# Reading a Nanobody Interface Around a Helical Arginine

The most distinctive residue of this site is an arginine on a target helix, a long, positively charged side chain that several binder residues touch at once. The target is a DUF167 domain-containing protein from unclassified Thermoplasmatales, and the binder is a nanobody. Nobody has measured binding here: the structures and the effects of every mutation are computed by a prediction model.

Target sequence: MKIDVIVRHGDRPVEEIEGKVVVFTNEKRKNNRANVDVIRQLAKYYSVSISNIRIVAGATRPKKTIEIVM

Starting nanobody sequence: QVQLQESGGGSVQAGGSLRLSCVASGSISNIYAIDWYRQAPGKQRELVAGITSGGKTKYGDFVKGRFTISRDNAKNTVYLQMDSLKPEDTAVYYCAALEVLGGGGFKVYWGHGTQVTVSS

Residues are numbered sequentially along each chain, so nanobody positions don't follow an antibody numbering scheme.

The arginine is target Arg40. In the starting model, binder Asp35 in CDR1 forms a salt bridge with it, while binder Tyr32, Ala33 and Leu98 lie against it. Binder Lys58 in CDR2 hydrogen-bonds to its backbone, though this also places two positive charges close together. Tyr32 also hydrogen-bonds to target Glu27. Nearby, the CDR3 residue Phe106 covers target Val36 and Ile39, and binder Asp61 forms a salt bridge with target Lys44.

Each mutant below is built on the working design, meaning the best one so far. Try to guess each outcome from the heading before reading on.

## Leu98→Val

Leu98→Val: predicted binding holds steady versus the working design. Leu98 sits in CDR3, where it touches target Val36, Arg40 and Ile50. Valine is also greasy but shorter, and in the model it keeps only the contact with Val36. The preserved greasy character may offset the lost reach. The mutation is not carried forward, and the working design keeps Leu98.

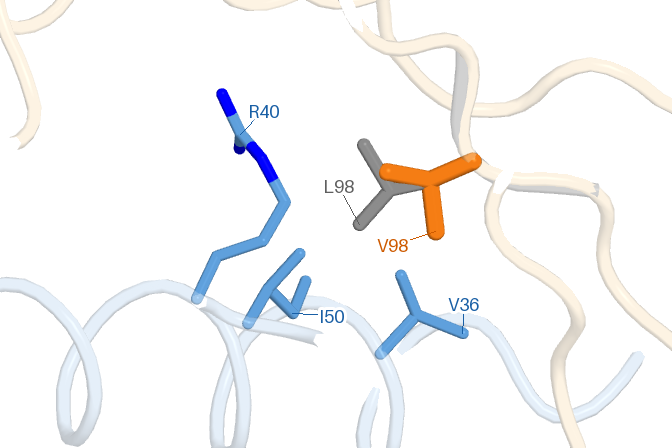
Close-up of Leu98→Val near target Val36, Arg40 and Ile50, with the old side chain in gray, the new one in orange and the target's residues in blue. These views use one predicted model apiece and draw its polar contacts as dashes; the text counts only contacts that most of the models share.

## Ser53→Asp with Val100→Leu

The predicted grip of the Ser53→Asp, Val100→Leu variant on the target tightens. In CDR2, Ser53 hydrogen-bonds to target Arg33, and Asp53 replaces that bond with a salt bridge. In CDR3, Val100 rests against target Asn32, whereas the longer Leu100 lies against Arg33 and Val36. A negative charge facing an arginine is a plausible source of the gain, but the two mutations arrive together and their shares can't be separated. Both enter the working design.

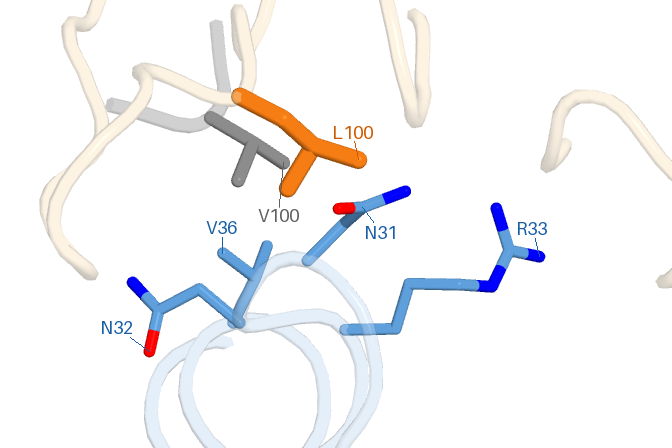
Close-up of Val100→Leu, with target Asn31, Asn32, Arg33 and Val36.

## Leu98→Val, again

Leu98→Val, when placed in the updated working design, leaves predicted binding to the target about where it was. Val98 now makes only slight contact with target Val36 and Ile50, and the contact with Arg40 is gone. Elsewhere, binder Lys58 gains a salt bridge with target Asp37. That new charge pair may compensate for the thinner greasy contact. Leu98 stays in the working design.

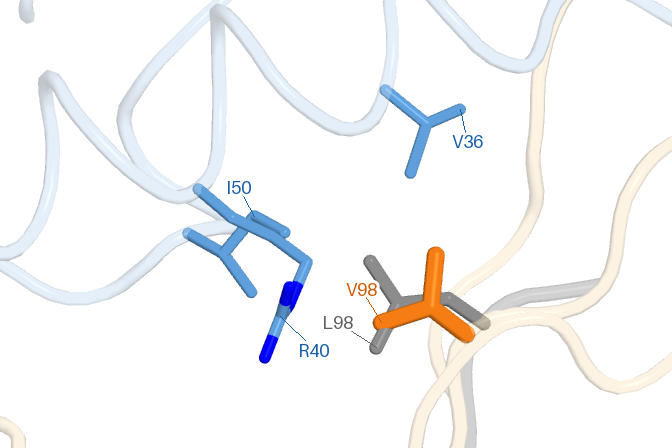
Close-up of Leu98→Val in the updated design, with target Val36, Arg40 and Ile50.

## Tyr32→Thr with Asp53→Ala

After Tyr32→Thr and Asp53→Ala, the binder is predicted to hold on to the target far more loosely than the working design does. Before the change, Tyr32 hydrogen-bonds to target Glu27 and spreads over Glu27, Arg33, Val36 and Arg40, while Asp53 pairs with Arg33. The model no longer places this mutant with confidence, so its new contacts can't be read. Alanine carries no charge and cannot form the salt bridge with Arg33, which may be part of the loss. Neither mutation is kept.

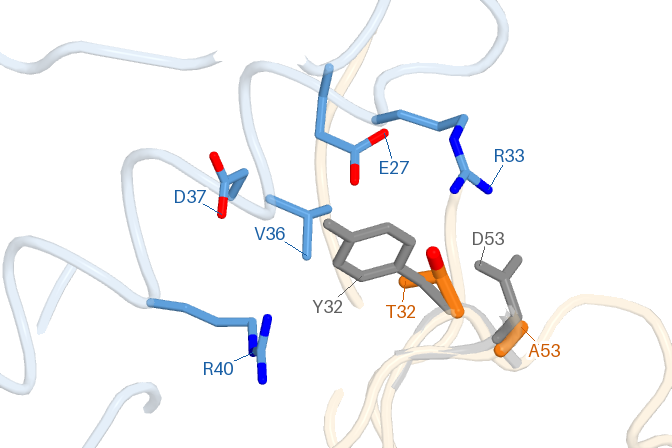
Close-up of Tyr32→Thr and Asp53→Ala, laid onto the earlier design's pose, with target Glu27, Arg33, Val36, Asp37 and Arg40.

## Tyr32→Met with Leu100→His

Tyr32→Met, Leu100→His: predicted binding deteriorates sharply versus the working design. Tyr32 brings both an aromatic ring and a hydroxyl to its patch of the target, and Leu100 lies against target Arg33 and Val36. No trustworthy placement emerges for the double mutant. Methionine is greasy but has no hydroxyl to replace tyrosine's, so the link to Glu27 is probably missed. How much the histidine contributes is unknown. The working design is unchanged.

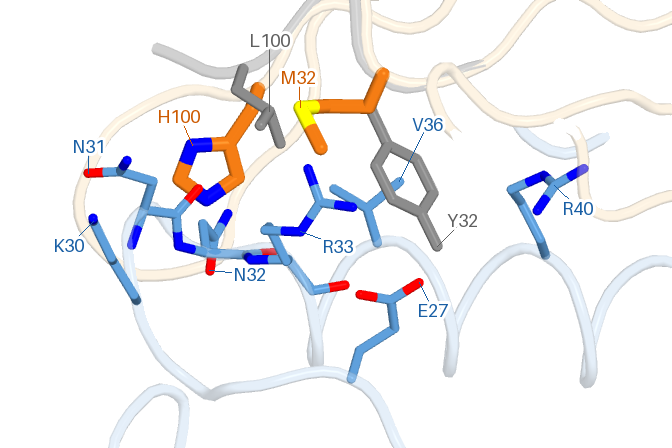
Close-up of Tyr32→Met and Leu100→His, laid onto the earlier design's pose, with target residues including Glu27, Asn32, Arg33, Val36 and Arg40.

## Ile51→Asp

The predicted grip of the Ile51→Asp variant on the target loosens. Ile51, in CDR2, sits at the edge of the interface and only grazes target Arg40, and Asp51 does the same. The binder even gains a backbone-to-backbone hydrogen bond between its Arg45 and target Ser49. The contacts therefore don't explain the result. This is a useful warning that a position with little contact is not automatically free to change. Ile51 remains.

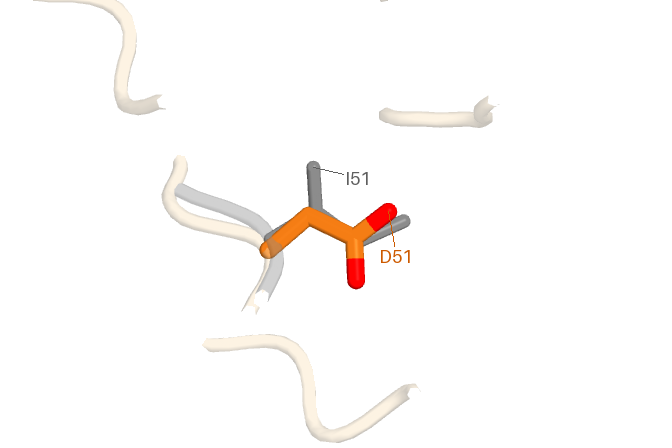
Close-up of Ile51→Asp, where no target residue is close enough to be drawn.

## Phe106→Arg

Phe106→Arg, when placed in the working design, shifts predicted binding to the target strongly and unfavorably. Phe106 is a CDR3 residue whose ring covers target Val36 and Ile39, two greasy side chains. With arginine there, the model loses confidence in how the binder sits. A charged side chain is a poor match for a greasy patch, which is the likely reason. Since this is a single mutation, the loss belongs to position 106. Phe106 is retained.

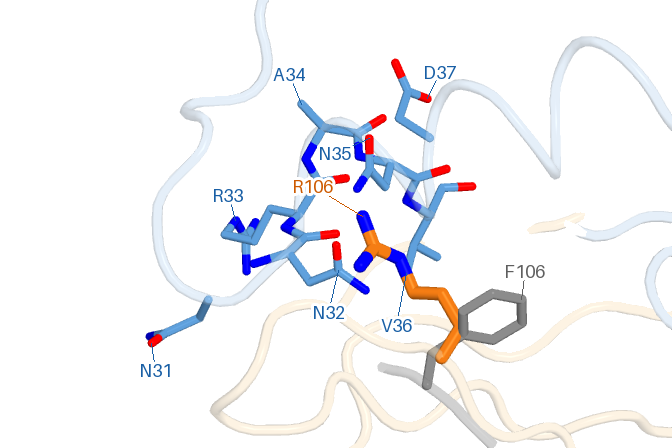
Close-up of Phe106→Arg, laid onto the earlier design's pose, with target residues including Asn32, Arg33, Val36 and Asp37.

## Tyr32→Leu with Gly104→Phe

After Tyr32→Leu and Gly104→Phe, the binder is predicted to hold on to the target far more loosely than the working design does. Gly104, in CDR3, uses its backbone to hydrogen-bond to target Asn32, while Tyr32 covers the Glu27 and Arg40 region. The model offers no reliable arrangement for the pair. Leucine supplies grease but neither ring nor hydroxyl, a plausible weakness at position 32. The phenylalanine's share remains open. Both mutations are dropped.

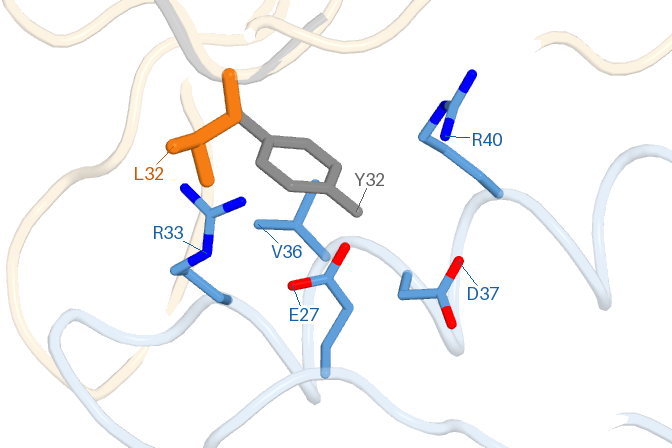
Close-up of Tyr32→Leu, laid onto the earlier design's pose, with target Glu27, Arg33, Val36, Asp37 and Arg40.

## Gly104→Tyr with Gly105→Tyr

Gly104→Tyr, Gly105→Tyr: predicted binding holds steady versus the working design. Both glycines hydrogen-bond to target Asn32 through their backbones, and both tyrosines preserve those bonds. Tyr104 also lays its side chain against target Asn32 and Thr60. Because the backbone bonds survive, the added bulk appears tolerable here, though the extra contact brings no predicted gain. The two glycines stay in the working design.

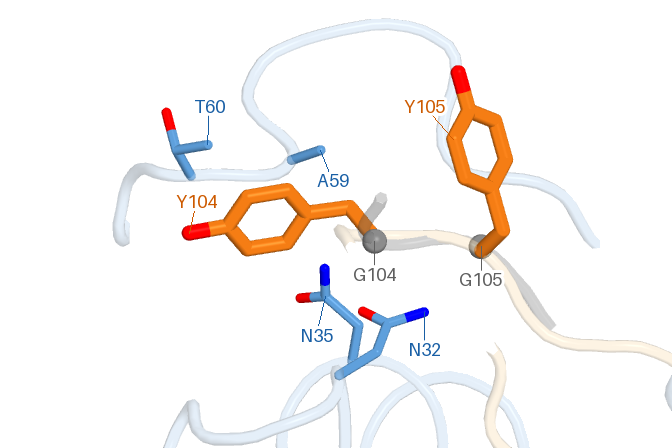
Close-up of Gly104→Tyr and Gly105→Tyr, with target Asn32, Asn35, Ala59 and Thr60.

## Phe106→Tyr

The predicted grip of the Phe106→Tyr variant on the target neither tightens nor loosens. Tyrosine is essentially phenylalanine with a hydroxyl added, and Tyr106 rests against the same target residues, Val36 and Ile39. Keeping the aromatic ring probably keeps the contact. Compare this with arginine at the same position, which replaces the ring with a charge. Phe106 stays for now.

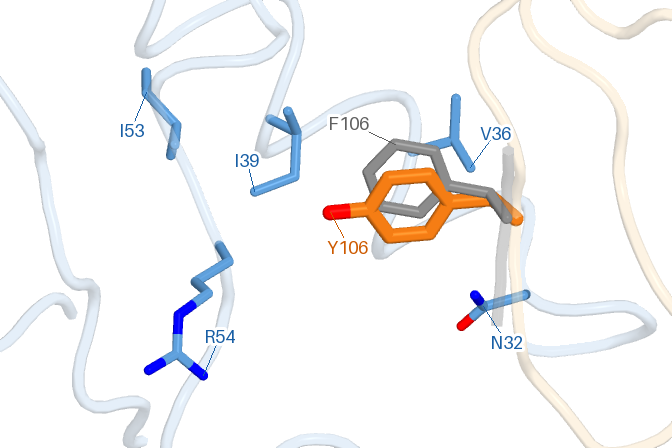
Close-up of Phe106→Tyr, with target Asn32, Val36, Ile39, Ile53 and Arg54.

## Tyr32→Asn with Asp35→Asn and Tyr59→Asn

Tyr32→Asn, Asp35→Asn and Tyr59→Asn, when placed together in the working design, shift predicted binding to the target strongly and unfavorably. Three contacts are at stake: Tyr32 over the Glu27 and Arg40 region, the Asp35 salt bridge with target Arg40, and a hydrogen bond from the backbone of Tyr59 to target Lys44. The mutant has no dependable modelled position. Asparagine is neutral, so it cannot replace Asp35 in the salt bridge, a likely contributor among three. None of the mutations is adopted.

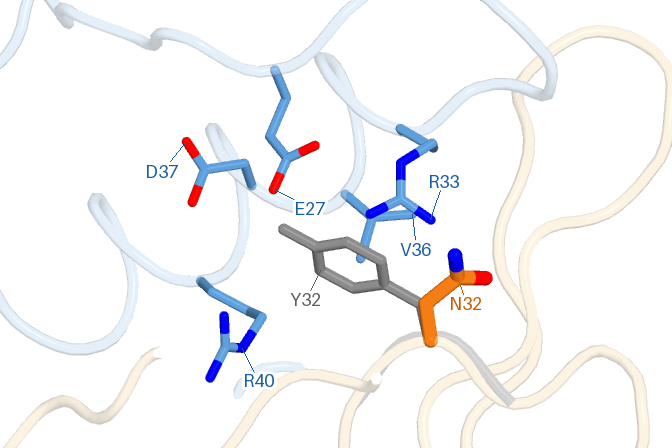
Close-up of Tyr32→Asn, laid onto the earlier design's pose, with target Glu27, Arg33, Val36, Asp37 and Arg40.

## Thr52→Ile with Asp53→Glu

After Thr52→Ile and Asp53→Glu, the binder is predicted to hold on to the target far more loosely than the working design does. Thr52 only brushes target Arg40, while Asp53 pairs with target Arg33. Glutamate keeps the negative charge, so loss of charge is not the explanation. It is one carbon longer, and that extra length may fit poorly. Isoleucine could equally be at fault, and with no confident placement the contacts can't decide. Thr52 and Asp53 stay.

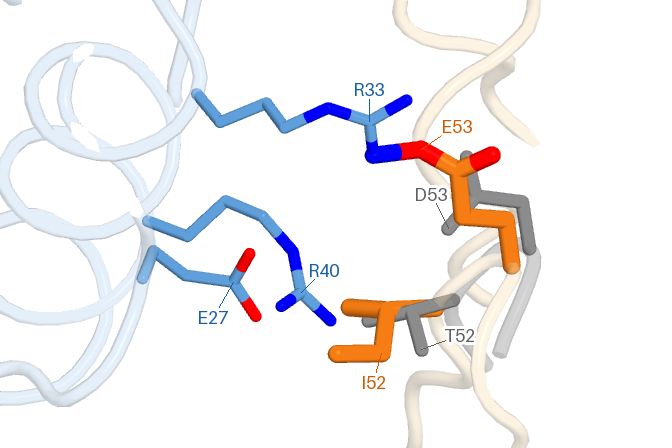
Close-up of Asp53→Glu and Thr52→Ile, with target Glu27, Arg33 and Arg40.

## Tyr32→Phe with Asp35→Glu and Gly50→Ala

Tyr32→Phe, Asp35→Glu, Gly50→Ala: predicted binding deteriorates sharply versus the working design. Each swap looks mild on paper. Phenylalanine keeps the ring, glutamate keeps the charge facing target Arg40, and Gly50 in CDR2 has only marginal contact with that arginine. Yet the model cannot settle on a pose. Phenylalanine lacks the hydroxyl needed for a side-chain hydrogen bond to Glu27, which may matter, but any of the three could be responsible. All are set aside.

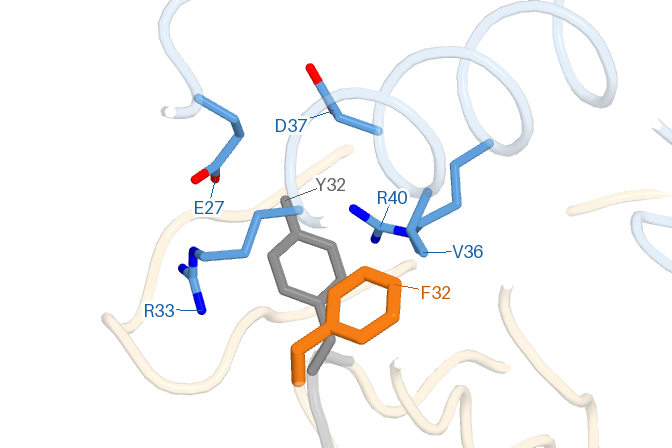
Close-up of Tyr32→Phe, laid onto the earlier design's pose, with target Glu27, Arg33, Val36, Asp37 and Arg40.

## Tyr32→Lys with Leu98→Asn

The predicted grip of the Tyr32→Lys, Leu98→Asn variant on the target loosens greatly. Tyr32 and Leu98 both lie against target Val36 and Arg40, and Leu98 also reaches Ile50. Once more, the predicted arrangement can't be trusted. Lysine brings a positive charge to a spot beside target Arg33 and Arg40, where repulsion is a reasonable suspicion. Asparagine's contribution can't be separated from it. The working design keeps Tyr32 and Leu98.

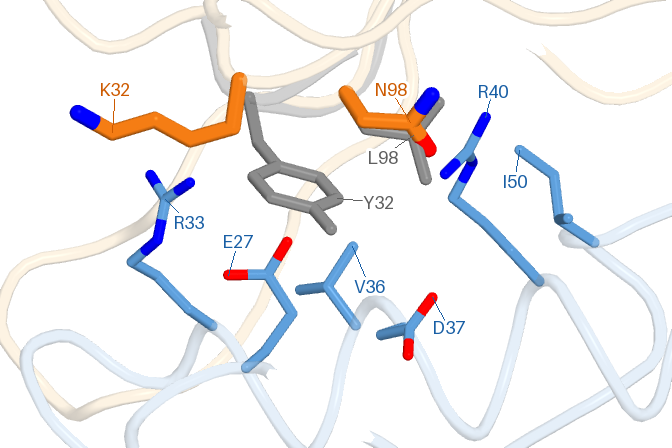
Close-up of Tyr32→Lys and Leu98→Asn, laid onto the earlier design's pose, with target Glu27, Arg33, Val36, Asp37, Arg40 and Ile50.

## Thr52→Val with Lys58→Leu and Gly104→Leu

Thr52→Val, Lys58→Leu and Gly104→Leu, when placed together in the working design, shift predicted binding to the target strongly and favorably. Leu58 lies against target Arg40 and Lys44, where Lys58 had set its own positive charge near Arg40. Leu104 reaches Thr60 but gives up the backbone hydrogen bond to Asn32, and the Tyr59 bond to Lys44 also disappears. Val52 still makes only light contact, now with Glu27 and Arg40. In exchange, binder Arg45 bonds backbone to backbone with target Ser49, and binder Trp110 rests against Ile50. Relief of the like-charge clash at position 58 is a plausible cause, but no variant isolates it. All three mutations join the working design.

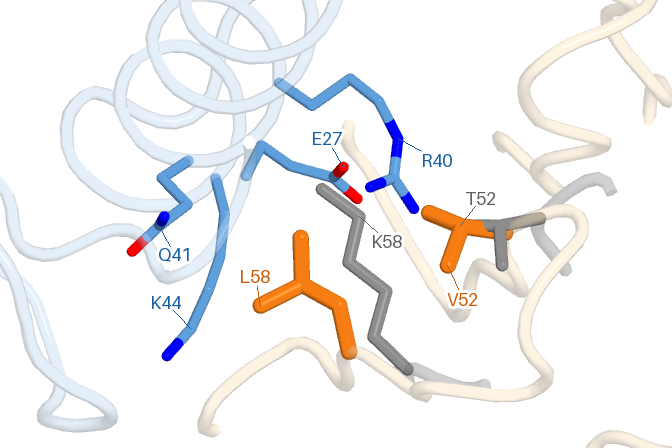
Close-up of Lys58→Leu and Thr52→Val, with target Glu27, Arg40, Gln41 and Lys44.

## Phe106→Tyr, again

After Phe106→Tyr, the binder is predicted to hold on to the target more tightly than the working design does. The same swap made no clear difference before the previous three mutations came in. Tyr106 still lies against target Val36 and Ile39, just as Phe106 does, so the listed contacts don't explain the gain. The sensible reading is that a mutation's predicted effect can depend on its background. Tyr106 is carried forward.

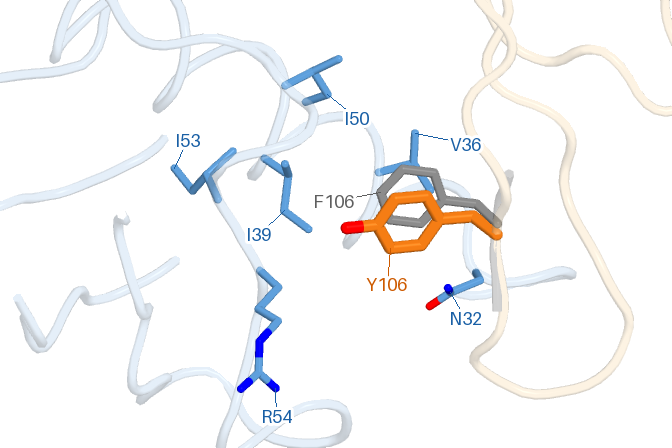
Close-up of Phe106→Tyr in the updated design, with target residues including Asn32, Val36, Ile39, Ile50 and Arg54.

## The final design

The last working design is the best overall, and it is predicted to bind far better than the start. It carries Thr52→Val, Ser53→Asp, Lys58→Leu, Val100→Leu, Gly104→Leu and Phe106→Tyr.

Final nanobody sequence: QVQLQESGGGSVQAGGSLRLSCVASGSISNIYAIDWYRQAPGKQRELVAGIVDGGKTLYGDFVKGRFTISRDNAKNTVYLQMDSLKPEDTAVYYCAALELLGGLGYKVYWGHGTQVTVSS

Its interface is modelled with confidence. The backbone of Leu104 again hydrogen-bonds to target Asn32, while its side chain lies against Ala59 and Thr60. Binder Lys56 now forms a salt bridge with target Asp11.

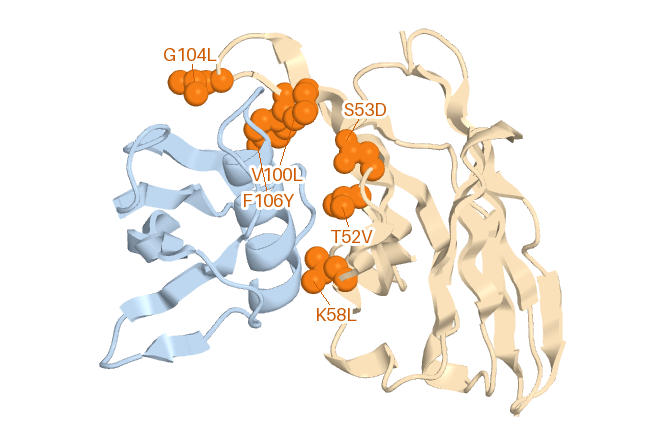
The whole final complex, with the target in pale blue, the binder in pale orange and the side chains that differ from the start shown as orange spheres.

## What this target wants from a binder

Around target Arg40, Arg33 and Glu27, the predictions favor tyrosine at position 32 and aspartate at positions 35 and 53. Every replacement tried at these three positions, apart from the original Ser53, falls in a much weaker mutant, but always alongside other mutations. The case is therefore strong in pattern and unproven for any one residue. Even glutamate is no demonstrated substitute for aspartate.

Over target Val36 and Ile39, position 106 wants an aromatic ring. Tyrosine is at least as good as phenylalanine, and arginine, tested alone, is to be avoided. Position 98 suits a greasy side chain, with leucine and valine about equal. Leucine at 100 fits the same surface, though its benefit is not separated from that of Asp53.

Beside target Arg40 and Lys44, the predictions favor leucine over lysine at position 58, with credit shared among three mutations. At position 104, leucine belongs to that same successful set, and tyrosine is tolerated together with Tyr105. Keep aspartate out of position 51, even though the contacts don't say why.

The broad lesson is to meet the target's arginines with negative charge or uncharged packing, cover its greasy helix face with rings and greasy side chains, and retest neutral mutations when the background changes.